# Reading a nanobody interface on a Peronosporaceae kinase

The target was a protein kinase domain-containing protein from Peronosporaceae, possibly a single domain of it.

Target sequence: MTGCCGTFQWMAPEVLTSQKYSLSADVYSFGVIMWEICEESAPFKGLAPAQIPIAVVQDRRRPIISPKTPPPLRDLIQRCWQHEPALRPSAADIVGILQSFFPTA

Starting nanobody (VHH): EVQLVESGGGLVQPGGSLRLSCAASGFTFNIYFMSWVRQAPGKGLEWIGRIEFNSKPEYNPSLKSLVTISRDNSKNTLYLQMNSLRAEDTATYYCARLSIYDDDAFDIWGQGTTVTVSS

Structure prediction before any mutation:
Amino acid sequence: MTGCCGTFQWMAPEVLTSQKYSLSADVYSFGVIMWEICEESAPFKGLAPAQIPIAVVQDRRRPIISPKTPPPLRDLIQRCWQHEPALRPSAADIVGILQSFFPTA
Amino acid sequence: EVQLVESGGGLVQPGGSLRLSCAASGFTFNIYFMSWVRQAPGKGLEWIGRIEFNSKPEYNPSLKSLVTISRDNSKNTLYLQMNSLRAEDTATYYCARLSIYDDDAFDIWGQGTTVTVSS
Repeated sequence: MTGCCGTFQWMAPEVLTSQKYSLSADVYSFGVIMWEICEESAPFKGLAPAQIPIAVVQDRRRPIISPKTPPPLRDLIQRCWQHEPALRPSAADIVGILQSFFPTA
Repeated sequence: EVQLVESGGGLVQPGGSLRLSCAASGFTFNIYFMSWVRQAPGKGLEWIGRIEFNSKPEYNPSLKSLVTISRDNSKNTLYLQMNSLRAEDTATYYCARLSIYDDDAFDIWGQGTTVTVSS
């Protein structure tokens, strides 16, 4: 069983506990990637790889979003990495949200 | 600034129908869950229901057959359709934004629109 083929820092909590993979887990990872782009830093810097699953699953920790992050993007990141998969947007929801940031003429 | 503005209230006869609107501005509407809440004169707040992004709403079981909540994310607008109105549906109707940081809290409220059901 190779259920931990990705890196822990981007894995949704339900994937870290070897639960069924779903598209909502990809949305979680997308939120972490958006954070990483904004912060230009690695998520959970300073934690050993083995510590990350406990921090994410049990302590419900997330990377800290700096105050310089624009509020619409901060809110999108926060929504994408919600602990409960049902509270995360779908891929289609994310596309619509991102398009609203860049209205076409 | 962040605003929610309800409209569409007024006087309606029993058995009538009414559609309320809530215009949202100053924030990214389509990221947030939204709710309708009402308050009859002299009474406490009564939750009507909520709606997630563009998915089906969830309703207070006692009101489920009377109301329909919808949203149009392209217009930043939340709607409440009410049918077969009764005198007991007389209330001020509020739209509210559900916080993404505290999932049990409404962090922004509209000023409300008043519906009076009277024969």

All structures and binding effects described here were computed, and none was measured. Residues are numbered sequentially along each chain, without an antibody numbering scheme.

The starting nanobody sat on a largely helical surface. In CDR1, N30 rested against target I97, while I31 touched target D75, L76 and I97 and made a backbone hydrogen bond to target R79. Binder Y32 hydrogen-bonded to target D75, and binder F33 lay against target R79 and L87. From CDR2, F53 covered target R79, P89 and D93. From CDR3, I100 and Y101 engaged the target stretch between R74 and Q82.

Each step applied substitutions to the parent sequence, meaning the best design up to that point. Substitutions always refer to the binder.

## 1. N30S and Y101E

Binder N30 had touched target I97, while Y101 had hydrogen-bonded to target R74 and D75 and leaned on Q78. With serine and glutamate in their places, predicted binding was weaker. No reliable pose emerged. Glutamate may have been repelled by target D75, although the shorter side chain at position 30 could also have mattered.

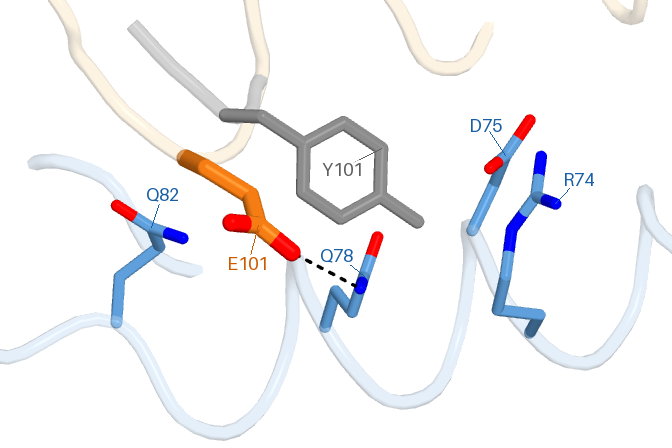
Y101E is shown near target R74, D75, Q78 and Q82, with the old side chain gray, the new one orange and target residues blue. In every panel, a dashed line is a polar contact in that particular model; the description keeps to bonds found in a majority of the models.

## 2. F53K and Y101H

Lysine replaced the ring lying over target R79, P89 and D93, and histidine replaced the tyrosine beside target R74, D75 and Q78. The pair was predicted to impair binding, and the binder's placement was uncertain. A positive charge near target R79, or the shorter reach of histidine, could have been responsible.

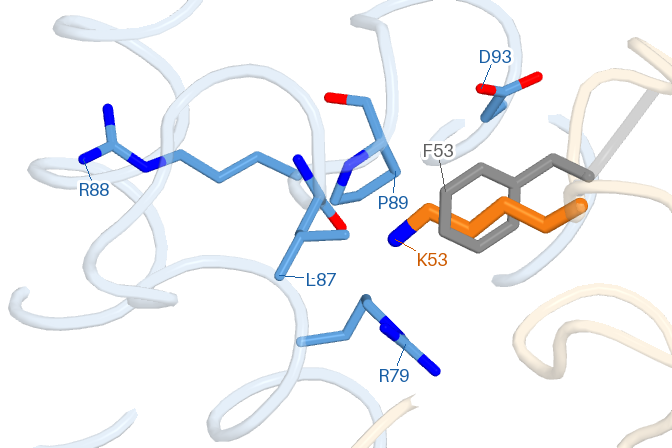
F53K is overlaid on the parent's pose beside target R79, L87, R88, P89 and D93.

## 3. T28W and I100Q

Binder T28 had only grazed target P72, S100 and F101. Binder I100 had nestled against target D75, Q78 and R79, with a backbone hydrogen bond to Q82. Together the substitutions were predicted to be harmful. Without a dependable pose, crowding by tryptophan and loss of nonpolar surface at position 100 both remained possible causes.

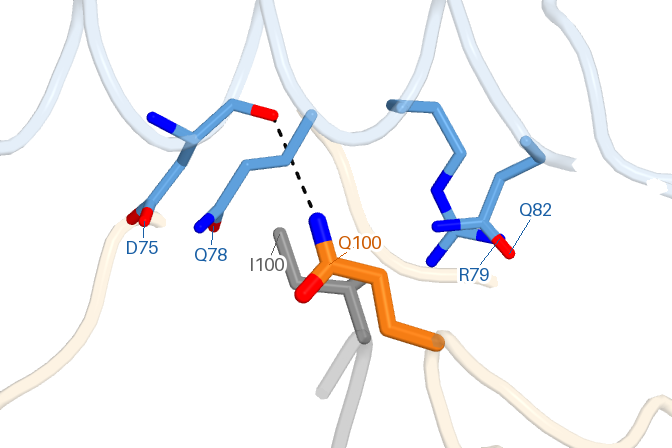
I100Q is shown with target D75, Q78, R79 and Q82.

## 4. D103N

The CDR3 aspartate had made no lasting contact with the target. Exchanging it for asparagine was predicted to improve binding, and the substitution entered the parent sequence.

N103 hydrogen-bonded to target R79 and Q82 and touched L87. Asparagine is about the size of aspartate, but it can donate as well as accept hydrogen bonds and is less costly to withdraw from water. That probably helped it settle into the interface. A nearby arginine does not automatically make an acidic side chain the best partner.

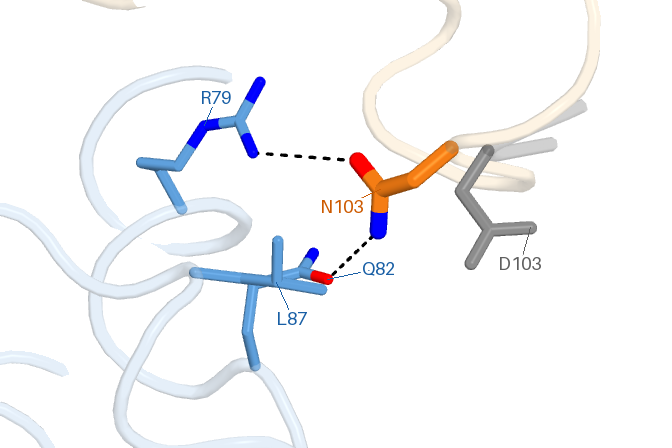
D103N is shown with target R79, Q82 and L87.

## 5. T28I and N30H

In CDR1, T28 had brushed target P72, S100 and F101, and N30 had reached only target I97. Predicted binding was stronger with isoleucine and histidine, and both were carried forward.

I28 settled against target P72 and F101, a nonpolar patch suited to a hydrocarbon side chain. H30 hydrogen-bonded to target D93 and lay across D93, G96 and I97. Either change plausibly helped, but their contributions could not be separated.

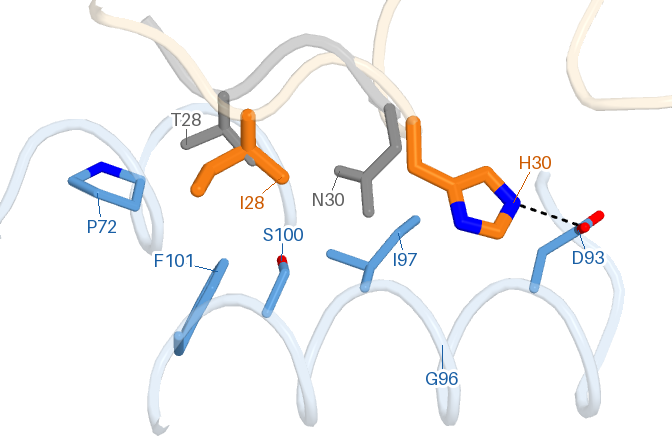
N30H and T28I are shown with target P72, D93, G96, I97, S100 and F101.

## 6. I31V and N54S

Binder I31 had contacted target D75, L76, R79 and I97, whereas N54 in CDR2 had no consistent partner. The combination was predicted to be helpful and became the new parent sequence.

V31 gave up target L76 but kept the other contacts, including the backbone hydrogen bond to R79. S54 just skimmed target D93. These contacts did not explain the gain, and neither substitution could be credited alone.

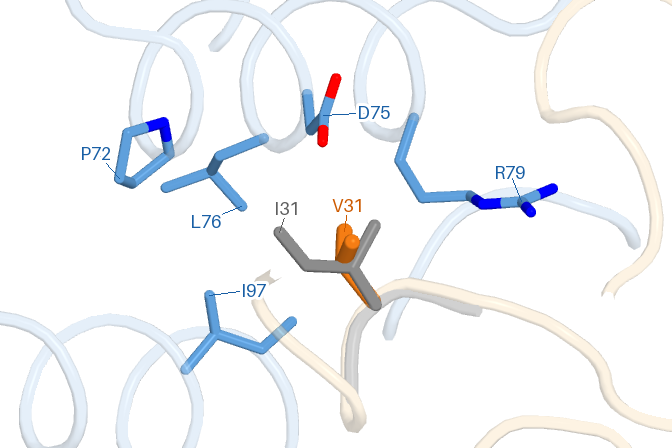
I31V is shown with target P72, D75, L76, R79 and I97.

## 7. I28T and N103Y

Binder I28 had rested on target P72 and F101, and N103 had hydrogen-bonded to target R79 and Q82. After this step predicted binding was much weaker, so the parent sequence stood.

T28 still touched its former partners and added a hydrogen bond to target D75. Y103 lay against target A86 and L87, bonding to the A86 backbone instead of R79 and Q82. Elsewhere, binder I100 and Y101 gained contact with target Q82, but H30 lost target D93 and V31 lost its packing against target R79. The new contacts apparently could not make up for those surrendered.

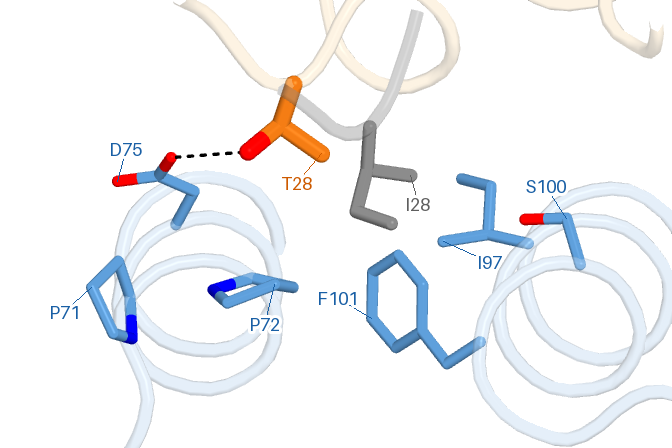
I28T is shown with target P71, P72, D75, I97, S100 and F101.

## 8. F33Y and I100D

Binder F33 had leaned on target R79 and L87, and I100 on target D75, Q78 and R79. These substitutions were predicted to impair binding severely, and no pose could be trusted. Aspartate would put a negative charge near target D75, and tyrosine's extra hydroxyl might not fit, so either could have contributed.

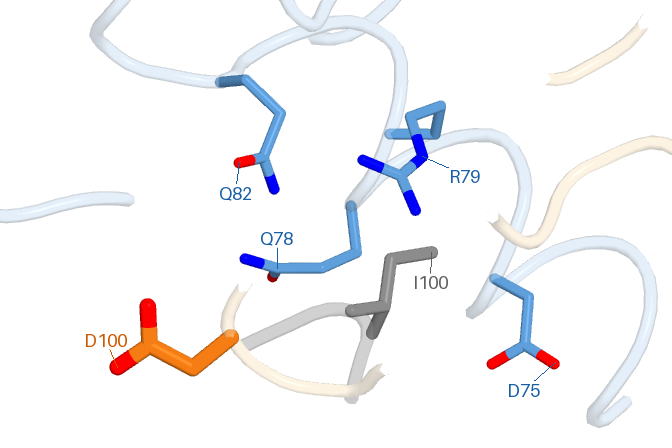
I100D is overlaid on the parent's pose beside target D75, Q78, R79 and Q82.

## 9. I28T and H30N

This step restored the starting residues where I28 had met target P72 and F101 and H30 had met target D93, G96 and I97. The reversal was predicted to be harmful.

T28 made only glancing contact with target P72, D75 and F101, and N30 retained just target I97. Packing also lapsed between binder V31 and target R79, and between binder F53 and target L87. This agreed with step 5 and suggested that the I28 and H30 pair helped seat neighboring residues.

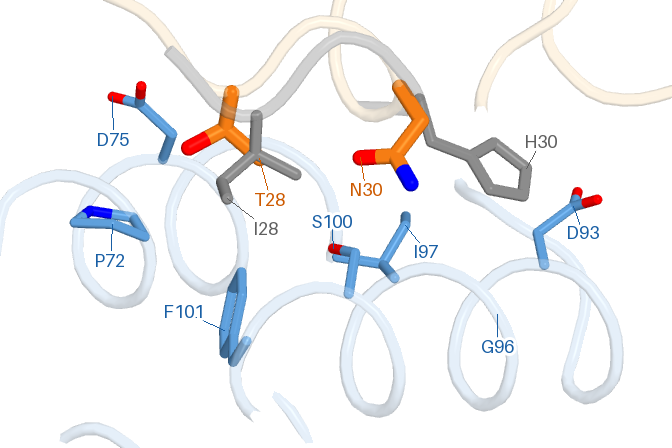
H30N and I28T are shown with target P72, D75, D93, G96, I97, S100 and F101.

## 10. Y32N and F53H

Binder Y32 had hydrogen-bonded to target D75, and F53 by now spanned target R79, L87, R88, P89 and D93. Predicted binding was far weaker with asparagine and histidine. The complex had no well-defined arrangement, perhaps because the smaller, more polar side chains could not cover the same surface.

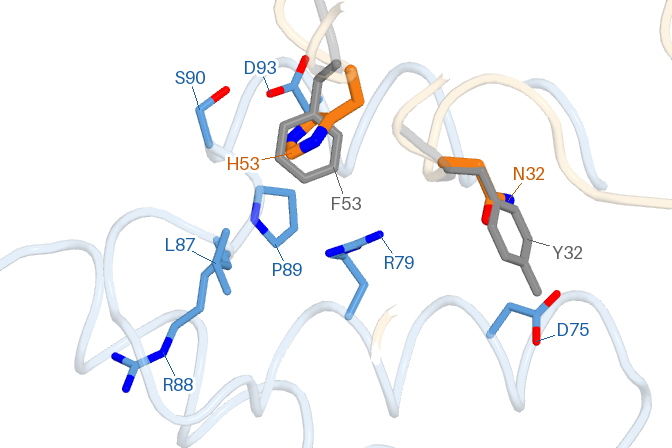
F53H and Y32N are overlaid on the parent's pose beside target D75, R79, L87, R88, P89, S90 and D93.

## 11. H30F and V31L

Binder H30 had hydrogen-bonded to target D93, while V31 had fitted among target D75, R79 and I97. The pair was predicted to be very harmful and yielded no reliable pose. Phenylalanine lacks histidine's hydrogen-bonding nitrogens, and leucine is longer than valine, so both chemistry and shape may have suffered.

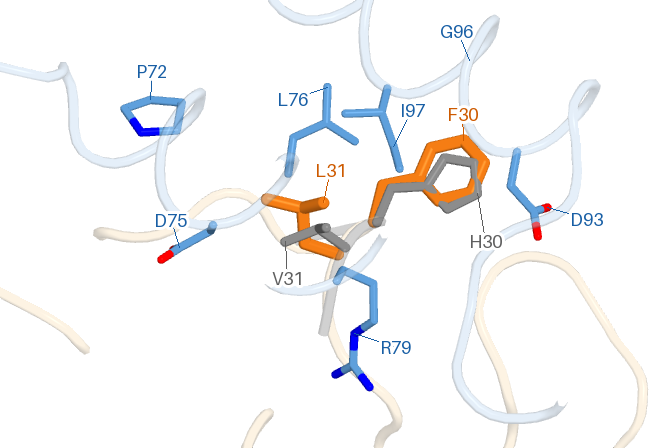
V31L and H30F are shown with target P72, D75, L76, R79, D93, G96 and I97.

## 12. F33S and F53L

Both binder phenylalanines had touched target R79 and L87, with F53 extending to target R88, P89 and D93. Replacing them was predicted to impair binding greatly, and the new contacts could not be assigned. Flat rings fit well against arginine and proline, and serine and leucine probably could not supply an equivalent surface.

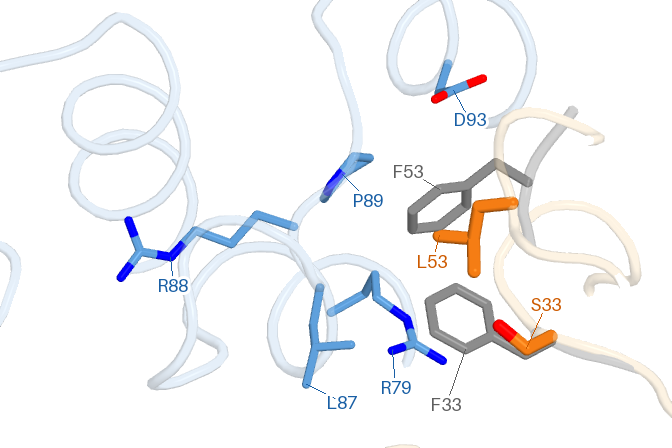
F53L and F33S are overlaid on the parent's pose beside target R79, L87, R88, P89 and D93.

## 13. H30I

Only the histidine lying across target D93, G96 and I97 changed here. Predicted binding was much weaker, with no settled pose. Isoleucine cannot offer a side-chain hydrogen bond to target D93, but N30 had also lacked that bond in step 9, at a smaller cost. A branched, nonpolar group beside the aspartate may therefore have carried an additional penalty.

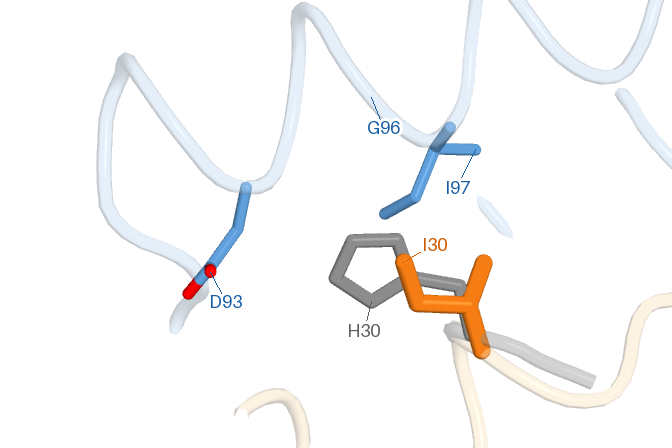
H30I is shown with target D93, G96 and I97.

## 14. K56S

K56 in CDR2 had no persistent contact with the target. Serine was predicted to be harmless, leaving binding about the same, and the parent sequence kept its lysine. S56 also found no partner, which suggested that this position lay outside the working interface.

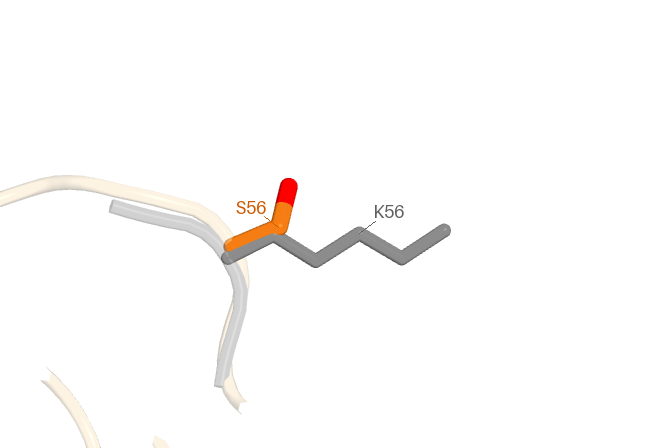
K56S is shown with no target residue close enough to be drawn.

## 15. F33Q and F53W

Glutamine replaced the ring against target R79 and L87, and tryptophan enlarged the ring over target R79, L87, R88, P89 and D93. Predicted binding was far weaker, and the binder could not be placed reliably. Keeping position 53 aromatic was not enough in this pair, though the cause could have been added bulk there, the loss of F33, or both.

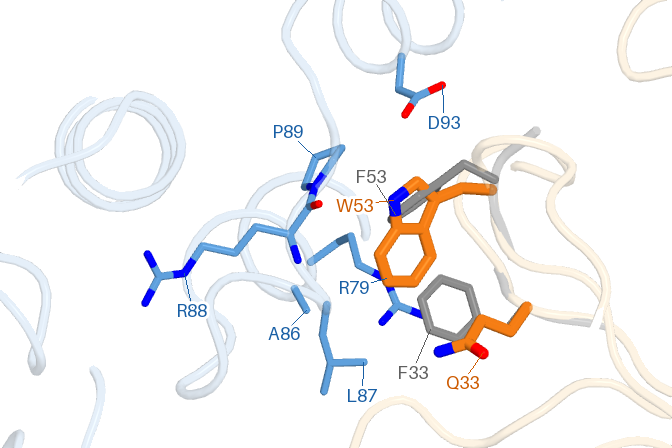
F53W and F33Q are overlaid on the parent's pose beside target R79, A86, L87, R88, P89 and D93.

## 16. I100W

Binder I100 had lain along the target helix at D75, Q78 and R79. Tryptophan alone was predicted to be strongly harmful. No trustworthy pose resulted, but a reasonable inference was that the large, rigid ring did not fit where a compact branched side chain had.

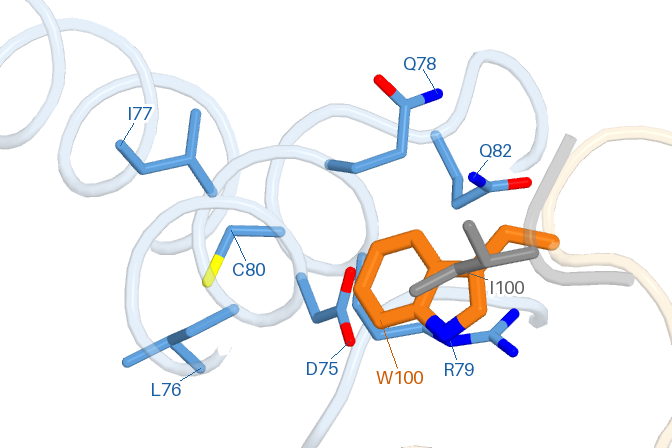
I100W is overlaid on the parent's pose beside target D75, L76, I77, Q78, R79, C80 and Q82.

## 17. V31L

The valine among target D75, R79 and I97 now became leucine without an accompanying change. This was predicted to impair binding.

L31 kept the backbone hydrogen bond to target R79 but traded packing against R79 for L76. Binder Y101 gained a hydrogen bond to target R74, while Y32 lost packing against target D75 and F53 against target L87. The longer side chain may have nudged the binder out of its fit. The loss was milder than in step 11, implying that H30F had added harm there.

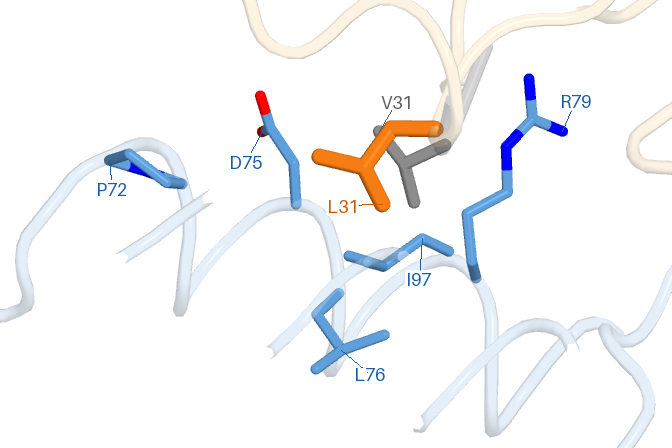
V31L is shown with target P72, D75, L76, R79 and I97.

## 18. F53Q

Binder F53 had covered the target loop at L87, R88 and P89, together with helical R79 and D93. With glutamine, predicted binding was much weaker and the pose was unresolved. This single substitution showed that position 53 mattered in its own right, probably because a flexible amide could not replace a broad nonpolar face.

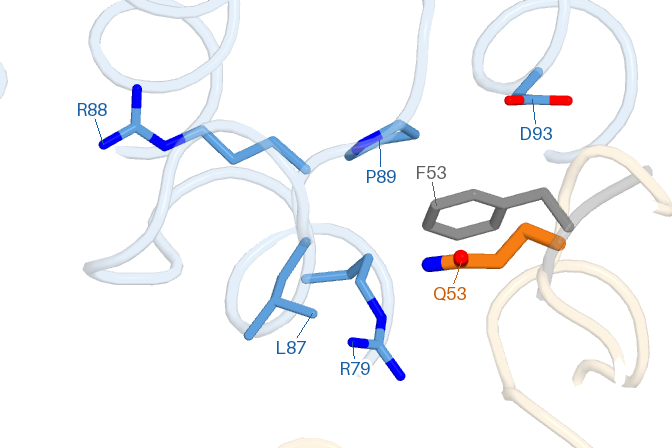
F53Q is overlaid on the parent's pose beside target R79, L87, R88, P89 and D93.

## The resulting design and what the target favored

The best design was the parent sequence established in step 6, carrying T28I, N30H, I31V, N54S and D103N. Its predicted binding was far stronger than that of the starting design, although confidence in the modelled interface was only moderate.

Final nanobody: EVQLVESGGGLVQPGGSLRLSCAASGFIFHVYFMSWVRQAPGKGLEWIGRIEFSSKPEYNPSLKSLVTISRDNSKNTLYLQMNSLRAEDTATYYCARLSIYDNDAFDIWGQGTTVTVSS

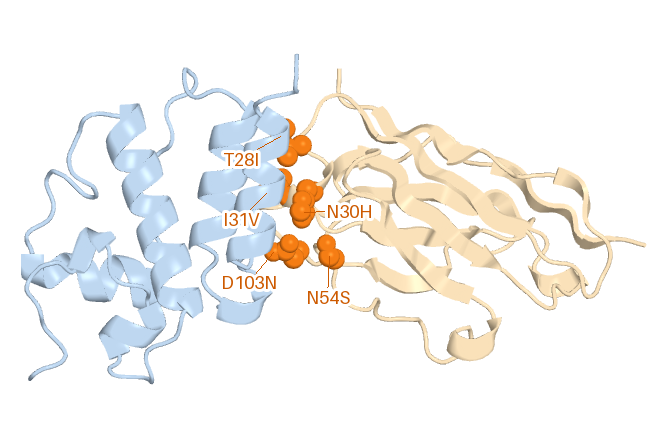
The whole final complex is shown with the target pale blue, the binder pale orange and side chains that differ from the start as orange spheres.

The predictions favored a binder that surrounded target R79 with V31, F33, F53, I100 and N103. Single substitutions gave the clearest preferences: phenylalanine over glutamine at 53, valine over leucine at 31, isoleucine over tryptophan at 100, and a neutral amide over aspartate at 103. At position 30 they favored histidine, whose polar ring could both lie on the target helix and hydrogen-bond to target D93.

Support for nonpolar I28 against target P72 and F101, and for the binder aromatics Y32, F33 and Y101, came only from paired substitutions and was less certain. The same held for S54, while position 56 tolerated serine. Overall, the predictions argued against extra bulk at 31 or 100, a purely nonpolar side chain at 30, and loss of the phenyl ring at 53. More tentatively, they also disfavored acidic side chains at 100 or 101, next to target D75.